# A helical minibinder against a nuclear transport factor 2 family protein

The target was a nuclear transport factor 2 family protein from Gammaproteobacteria, and the starting design was an 80-residue helical minibinder. All structures and binding outcomes here were computed, not measured.

Target sequence: MKKHLYWLTLMVFISFNAIASDDSDRAKIKKTARLYIESQIQVNSKLMESALDRRLAKRTYWTNKAGEEIILESDYEIMIKVADSYNKDGDRFPENPKIQIDILDTEQNVASVKLTVDDWVDYMHLYKNKAGEWKIINVLWQFHNTLKHSSAVSGS

Starting binder sequence: AEKTLEKYKDDPELRVLAPIFIDFVEKVNSGELTGDDPDFDEILDIVSKNIVAKSFFVDLSFELGQKNKDLENFFDIIVN

Here is the predicted structure of the unmutated complex.
Amino acid sequence: MKKHLYWLTLMVFISFNAIASDDSDRAKIKKTARLYIESQIQVNSKLMESALDRRLAKRTYWTNKAGEEIILESDYEIMIKVADSYNKDGDRFPENPKIQIDILDTEQNVASVKLTVDDWVDYMHLYKNKAGEWKIINVLWQFHNTLKHSSAVSGS
Amino acid sequence: AEKTLEKYKDDPELRVLAPIFIDFVEKVNSGELTGDDPDFDEILDIVSKNIVAKSFFVDLSFELGQKNKDLENFFDIIVN
Repeated sequence: MKKHLYWLTLMVFISFNAIASDDSDRAKIKKTARLYIESQIQVNSKLMESALDRRLAKRTYWTNKAGEEIILESDYEIMIKVADSYNKDGDRFPENPKIQIDILDTEQNVASVKLTVDDWVDYMHLYKNKAGEWKIINVLWQFHNTLKHSSAVSGS
Repeated sequence: AEKTLEKYKDDPELRVLAPIFIDFVEKVNSGELTGDDPDFDEILDIVSKNIVAKSFFVDLSFELGQKNKDLENFFDIIVN
């Protein structure tokens, strides 16, 4: 009777720890994606530093006024500048910004995430380092409506 | 521009590009260049091919300020 109780207790404990570990990783993944966008809203580059791998590649597809296709790229250092200055005057985001974070998939130490904000979408790849921290290493983004953002530049 | 120029003073390609970028940002901020100007596509082409030039342009734009909606919209494309 005591042997069966120990085995049942062990099986429950193992299952609870596995569920808690998976939930912890998903919570950290969502937190990392949220720190990425909150760093820009709050004008706080320390939040961006905590969210990004230093090897970050952030890219978008754009078509210029002449109809030429380009890929625009930002790196870690550019994104730190962006976090520190983009919303410096408090006018680049609405008062209550829409932030939606969808984990698309996870496997062991990697994840794919969709971050949706008012004017654009960020598709992200994250990895978990040896310290158990989740870092963004790739971003592919685009405006929801490229015509809205090209009216002054005449691009599409 | 003095802070950005000092930061990048040892880059010979930026020595050529810096006057071009400074002139562009100042003219857009003053309203002399509008969003229709083909110089916007020229700047996009440069920064799409040279990330150090993009880093310079970003620092410069923050130092000089984005005082015109055309520059704000252009900057949103570059950094978002």

The binder sat on the target mainly through three helices. Helix 3 placed Asp41 against the target's Asn64 and Lys65, and Leu44 against its Ile70 and Leu72. Helix 4 ran along the target helix bearing Ile78, Lys81 and Tyr86. Helix 5 and the terminal Asn80 reached the target's aromatic strand residues Trp62, Trp120 and Trp141.

## Helices 4 and 5 and the loop before helix 3

The first variant combined Lys54→Ile and Ile77→Ala. In helix 4, Lys54 had hydrogen-bonded to the target's Ser74 and Glu73 backbone, while in helix 5, Ile77 had packed on its Trp62 and Val153. The variant was predicted to lose a great deal of affinity. Ile54 still packed but could not make the hydrogen bonds, and Ala77 no longer reached Val153. The binder's Leu44 also lost its packing partners. Either edit could have been responsible, and the starting design stood.

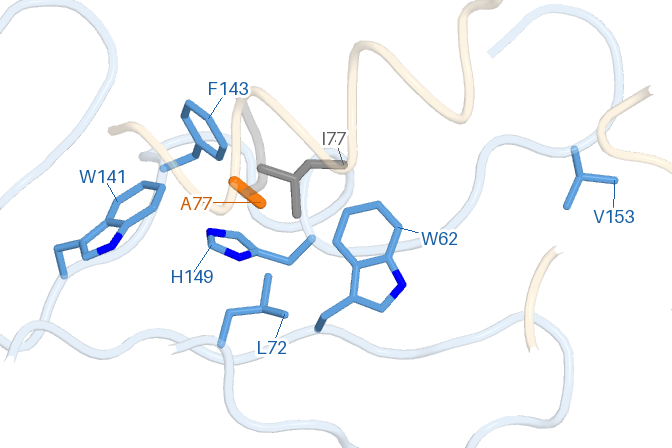
Ile77→Ala near the target's Trp62 and Val153, with the old side chain gray, the new one orange and target residues blue. Each close-up shows one of several predicted models, with close polar atoms joined by dashes; the text counts only contacts that most of the models share.

Glu72→Leu changed a helix 5 residue that had packed on the target's Arg92 and lain close to its Asp91. The edit was classed as affinity-enhancing in the prediction. Leu72 kept the packing and added a backbone hydrogen bond to Arg92. Removing a negative charge beside an aspartate probably helped, and this became the best design so far.

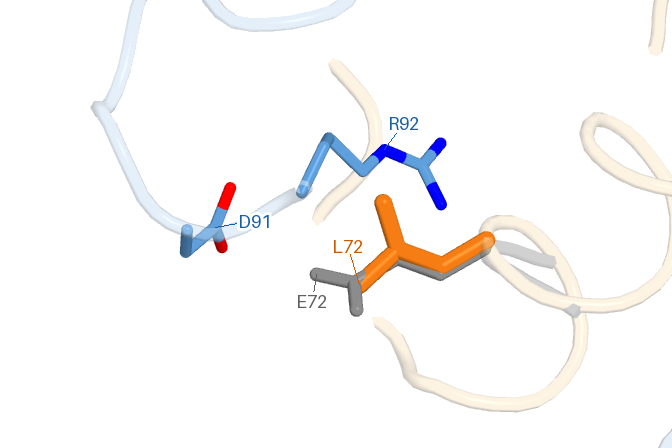
Glu72→Leu beside the target's Asp91 and Arg92.

Gly35→Asp altered a loop residue whose backbone had hydrogen-bonded to the target's Lys65. The computed affinity declined. Asp35 made no lasting contact, despite a charge that might have suited lysine. Glycine may have allowed a loop shape that aspartate disfavors, and it was kept.

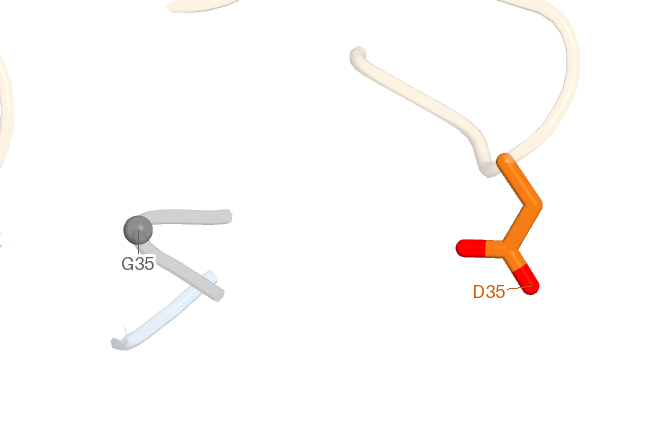
Gly35→Asp, with the old binder laid onto the new pose and no target residue near enough to draw.

Asn73→Leu and Asp76→Gln came together in helix 5. Asn73 had hydrogen-bonded to the backbone of the target's His149, and Asp76 had made a hydrogen bond to its Tyr86 and a salt bridge with its Arg92. With both in place, the modelled binder engaged the target worse than the best design so far. Leu73 packed on Lys148 instead, and Gln76 kept the Tyr86 bond and reached Phe143 but lost the salt bridge. The added packing apparently did not repay the polar losses, and neither edit was kept.

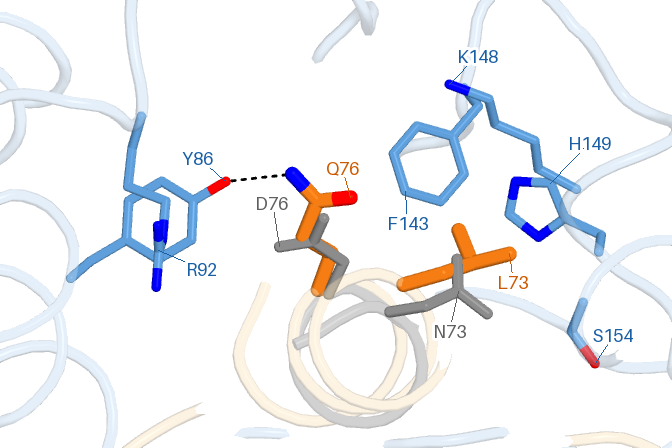
Asp76→Gln and Asn73→Leu near the target's Tyr86, Arg92, Phe143, Lys148 and His149.

## Helix 4 along the target helix

Phe62→Leu replaced a ring that had spread across the target's Lys81, Val82, Ser85 and Tyr86. The predicted effect on binding was unfavorable. Leu62 packed only on Ser85, which suggested that this patch needed the breadth of a ring as well as hydrophobicity. Phe62 stayed.

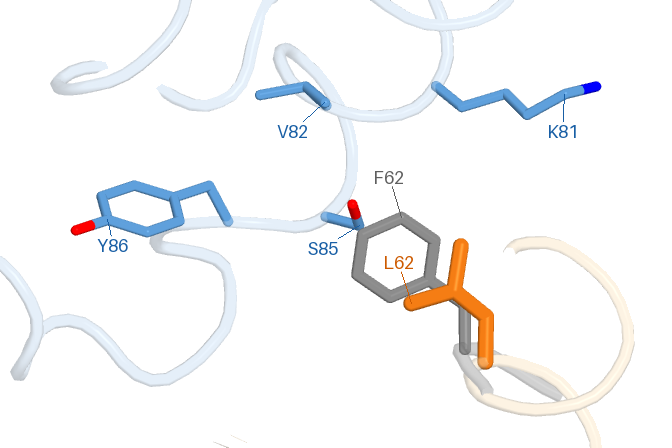
Phe62→Leu against the target's Lys81, Val82, Ser85 and Tyr86.

One turn away, Val58→Ile enlarged a residue that had rested on the target's Lys81. Judged against the best design so far, the modelled hold was looser. Ile58 gained the target's Ile78, but the binder's Phe62 slipped off Lys81 and Val82. The extra methyl group seemed to disturb its neighbor's seating, and valine was retained.

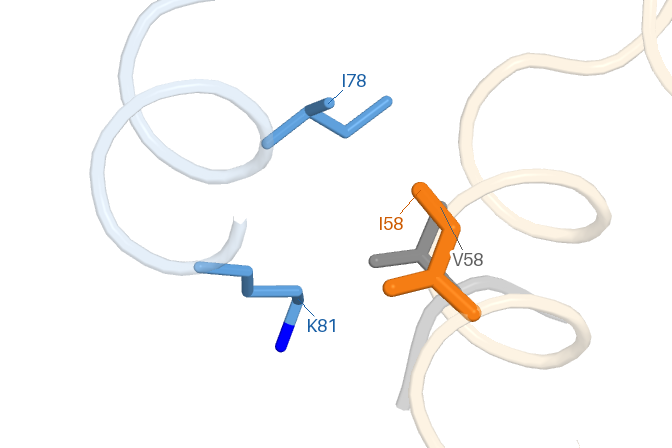
Val58→Ile beside the target's Ile78 and Lys81.

## Helix 3 and the C-terminal end

Asp37→Glu and Ser48→Gly changed two peripheral residues. Asp37, in the loop, had only grazed the target's Lys65, and Ser48, in helix 3, had brushed its Ile70, Ile71 and Leu72. The variant was expected to lose affinity heavily and was dropped. Glu37 had no stable partner, Gly48 remained marginal, and the binder's Asp41 lost its bond to the target's Ala66. These contacts hardly explained so large a loss, although glycine may have destabilized the helix.

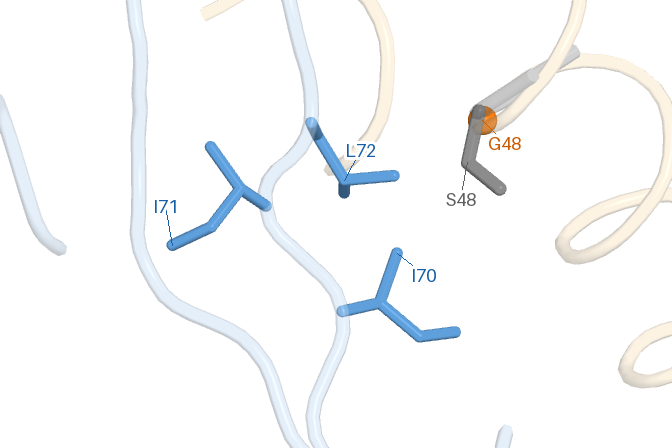
Ser48→Gly next to the target's Ile70, Ile71 and Leu72.

The next variant paired Asp41→Asn with Asp76→Phe. Asp41 had hydrogen-bonded to the backbone of the target's Lys65 and Ala66, and Asp76 had engaged its Tyr86 and Arg92. The prediction classed the pair as strongly affinity-reducing, and it was discarded. The binder could not be placed with confidence, so there were no new contacts to interpret and no way to divide the blame.

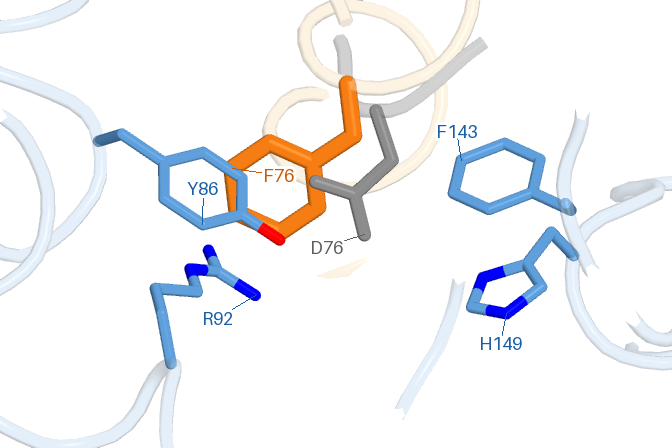
Asp76→Phe with the target's Tyr86, Arg92, Phe143 and His149.

Lys27→Arg was tried with Asn80→His. Lys27, in helix 2, had made no regular target contact. Asn80 had hydrogen-bonded to the target's Tyr86, Lys58 and Trp141 and packed on its Trp120, Trp141 and Phe143. The predicted affinity held about steady. Arg27 stayed out of the interface, while His80 bonded to Gln40 and packed on Tyr86, giving up the Tyr86 hydrogen bond and the Phe143 contact. It looked like an even trade, and the best design so far was unchanged.

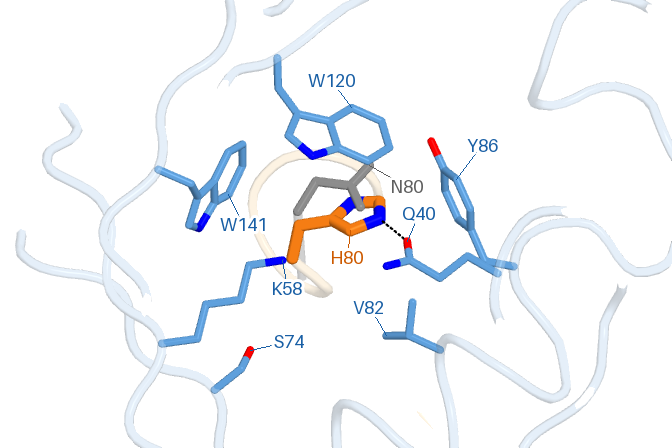
Asn80→His among the target's Gln40, Lys58, Tyr86, Trp120 and Trp141.

Asn80→His then returned with Val25→Ile, at another helix 2 position without a lasting target contact. This time the target was predicted to be engaged better. His80 again bonded to the target's Gln40 and packed on its Tyr86, Trp120 and Trp141, a plausible setting for a polar ring. Ile25 made no steady contact, but might have improved the binder's own packing. The contacts did not explain why this pairing outdid the previous one, and both edits were carried forward.

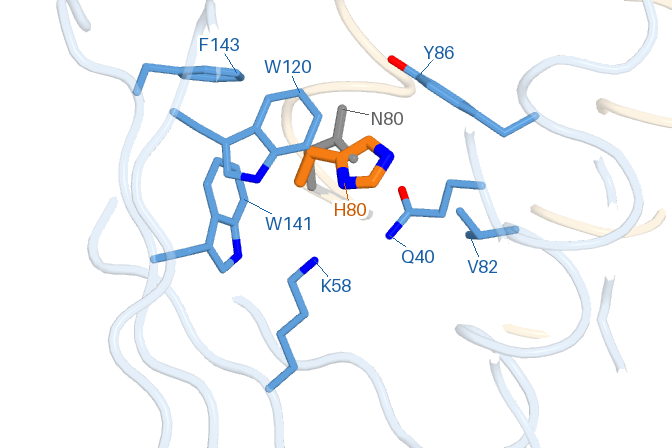
Asn80→His with the target's Gln40, Tyr86, Trp120, Trp141 and Phe143.

Asp41→Tyr was combined with Val58→Ile, changing the residue bonded to the backbone of the target's Lys65 and Ala66 and the one resting on its Lys81. The computed verdict was strongly unfavorable, and both were rejected. Tyr41 lost those bonds and reached across to the target's Ala152 and Val153. With Ile58 present, the binder's Phe62 again lost the target's Val82. Since Ile58 alone had cost less on an earlier design, the bulky tyrosine probably added to the damage.

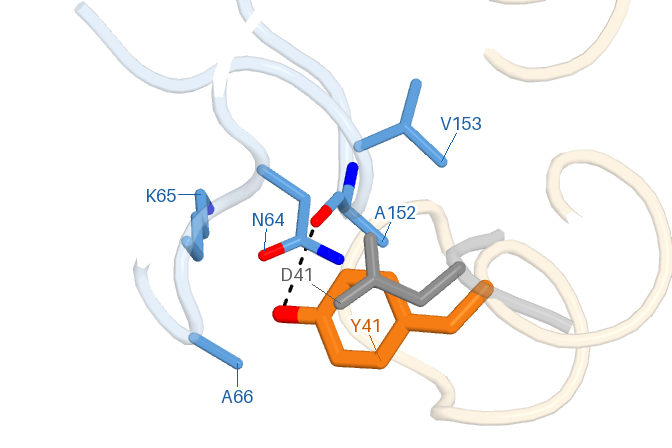
Asp41→Tyr near the target's Asn64, Lys65, Ala66, Ala152 and Val153.

## The interface rim and the packing helices

Gln66→Leu and Lys69→Pro lay in the loop before helix 5 and at that helix's start. Gln66 had by now only skimmed the target's Arg92, and Lys69 its Ser156. The predicted hold was firmer, making this the best design so far. Leu66 bonded to Arg92 through its backbone, and Pro69 had no steady partner. The binder's His80 gained hydrogen bonds to the target's Lys58 and Tyr86, while Asp76 lost its salt bridge, which was evidently dispensable here. Proline may have stiffened the turn into the helix, but neither edit was tested alone.

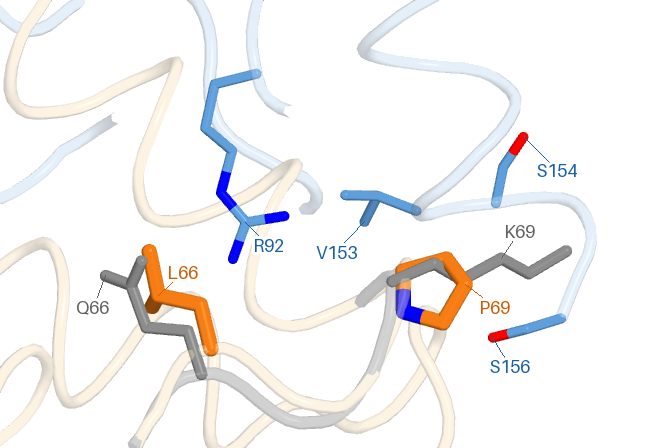
Gln66→Leu and Lys69→Pro near the target's Arg92, Val153, Ser154 and Ser156.

Asp41→Glu and Leu44→Glu both fell in helix 3, where Asp41 had bonded to the backbone of the target's Lys65 and Ala66, and Leu44 had packed on its Ile70 and Leu72. The variant was predicted to keep roughly the same affinity and was not adopted. Glu41 merely packed on Lys65. Glu44 still touched Ile70 and hydrogen-bonded to Asn64, though it approached the target's like-charged Glu68. The new bond may have offset the losses.

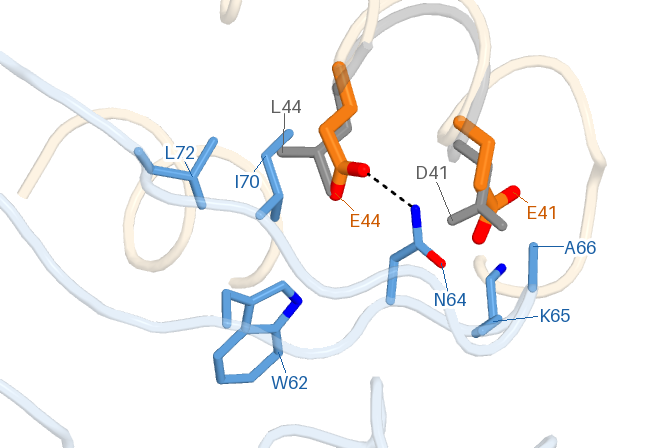
Leu44→Glu and Asp41→Glu beside the target's Asn64, Lys65, Ala66, Ile70 and Leu72.

Phe62→Ala removed the ring that covered the target's Lys81, Val82, Ser85 and Tyr86. The edit was classed as sharply affinity-reducing in the model and was set aside. Ala62 scarcely reached the target's Ser85 and Lys88. Taken with the leucine variant, this suggested that the penalty grew as less of the patch was covered.

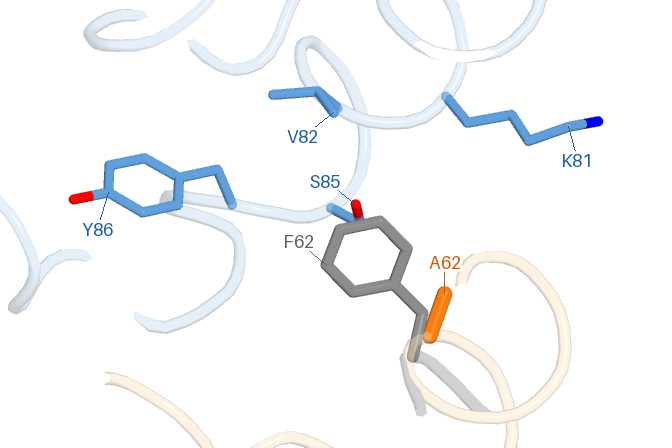
Phe62→Ala facing the target's Lys81, Val82, Ser85 and Tyr86.

Asp36→Trp accompanied Ile77→Leu. Asp36, in the loop, had lightly touched the target's Lys65 and Ser154, and Ile77 had packed on its Trp62 and Phe143. The modelled affinity declined, so neither was kept. Trp36 packed on Lys65 and made a backbone bond with Ser154, and Leu77 added the target's Leu72 to its partners. However, the binder's Gly35 lost its bond to Lys65, and its Asn73 those to the target's His149. The new packing may have come at its neighbors' expense.

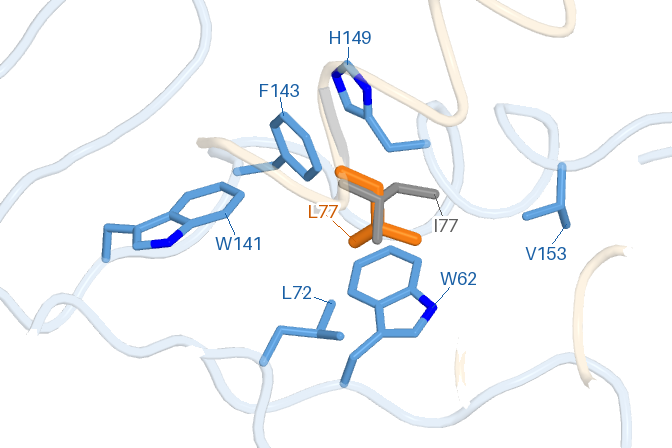
Ile77→Leu among the target's Trp62, Leu72, Trp141 and Phe143.

Asp70→Thr and Ile77→Ser were both in helix 5. Asp70 had just reached the target's Ser156, while Ile77 had lain against its Trp62 and Phe143. The target was predicted to be engaged worse, and the pair was dropped. Thr70 had no stable contact, Ser77 kept only Trp62, and the binder's Asn73 again lost the target's His149. A small polar residue probably suited this aromatic surface poorly, though its effect was not isolated.

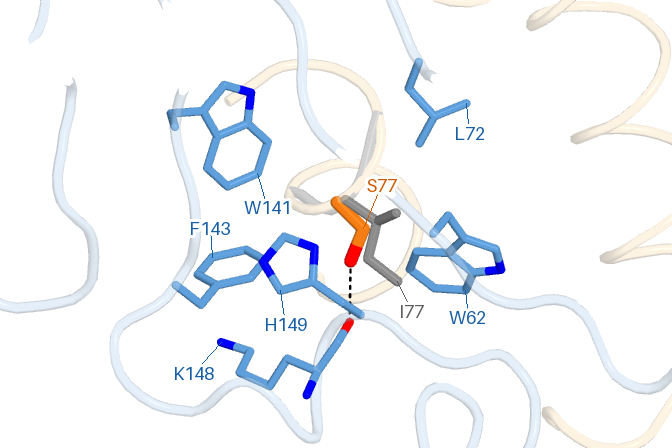
Ile77→Ser near the target's Trp62, Trp141, Phe143 and His149.

## What this target wants from a binder

The best design overall carried Val25→Ile, Gln66→Leu, Lys69→Pro, Glu72→Leu and Asn80→His. It was predicted to bind far better than the start, with a confidently modelled interface.

Final binder sequence: AEKTLEKYKDDPELRVLAPIFIDFIEKVNSGELTGDDPDFDEILDIVSKNIVAKSFFVDLSFELGLKNPDLLNFFDIIVH

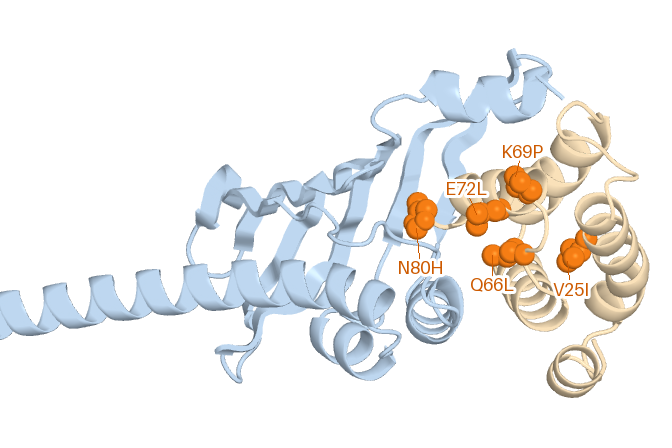
The final complex, with the target pale blue, the binder pale orange and the side chains that differ from the start as orange spheres.

On the clearest evidence, from single edits, the predictions favored a broad aromatic ring at binder position 62 over the target's Lys81 to Tyr86, with a compact valine beside it at 58. They also favored leucine over an acid at 72, near the target's Asp91, and glycine over aspartate at 35.

Paired edits gave more tentative guidance. The predictions favored keeping binder Ile77 on the target's Trp62 and Phe143, and keeping the hydrogen-bonding side chains of binder Lys54, Asn73 and Asp76. A histidine at binder position 80 fitted among the target's aromatics, and Leu66 with Pro69 suited the approach to helix 5. Binder positions 41 and 44 tolerated glutamates together, whereas variants with asparagine or tyrosine at 41, or glycine at 48, fared much worse.

Above all, the predictions argued against shrinking the side chain at binder position 62, and against adding bulk that gains a contact while unseating its neighbors.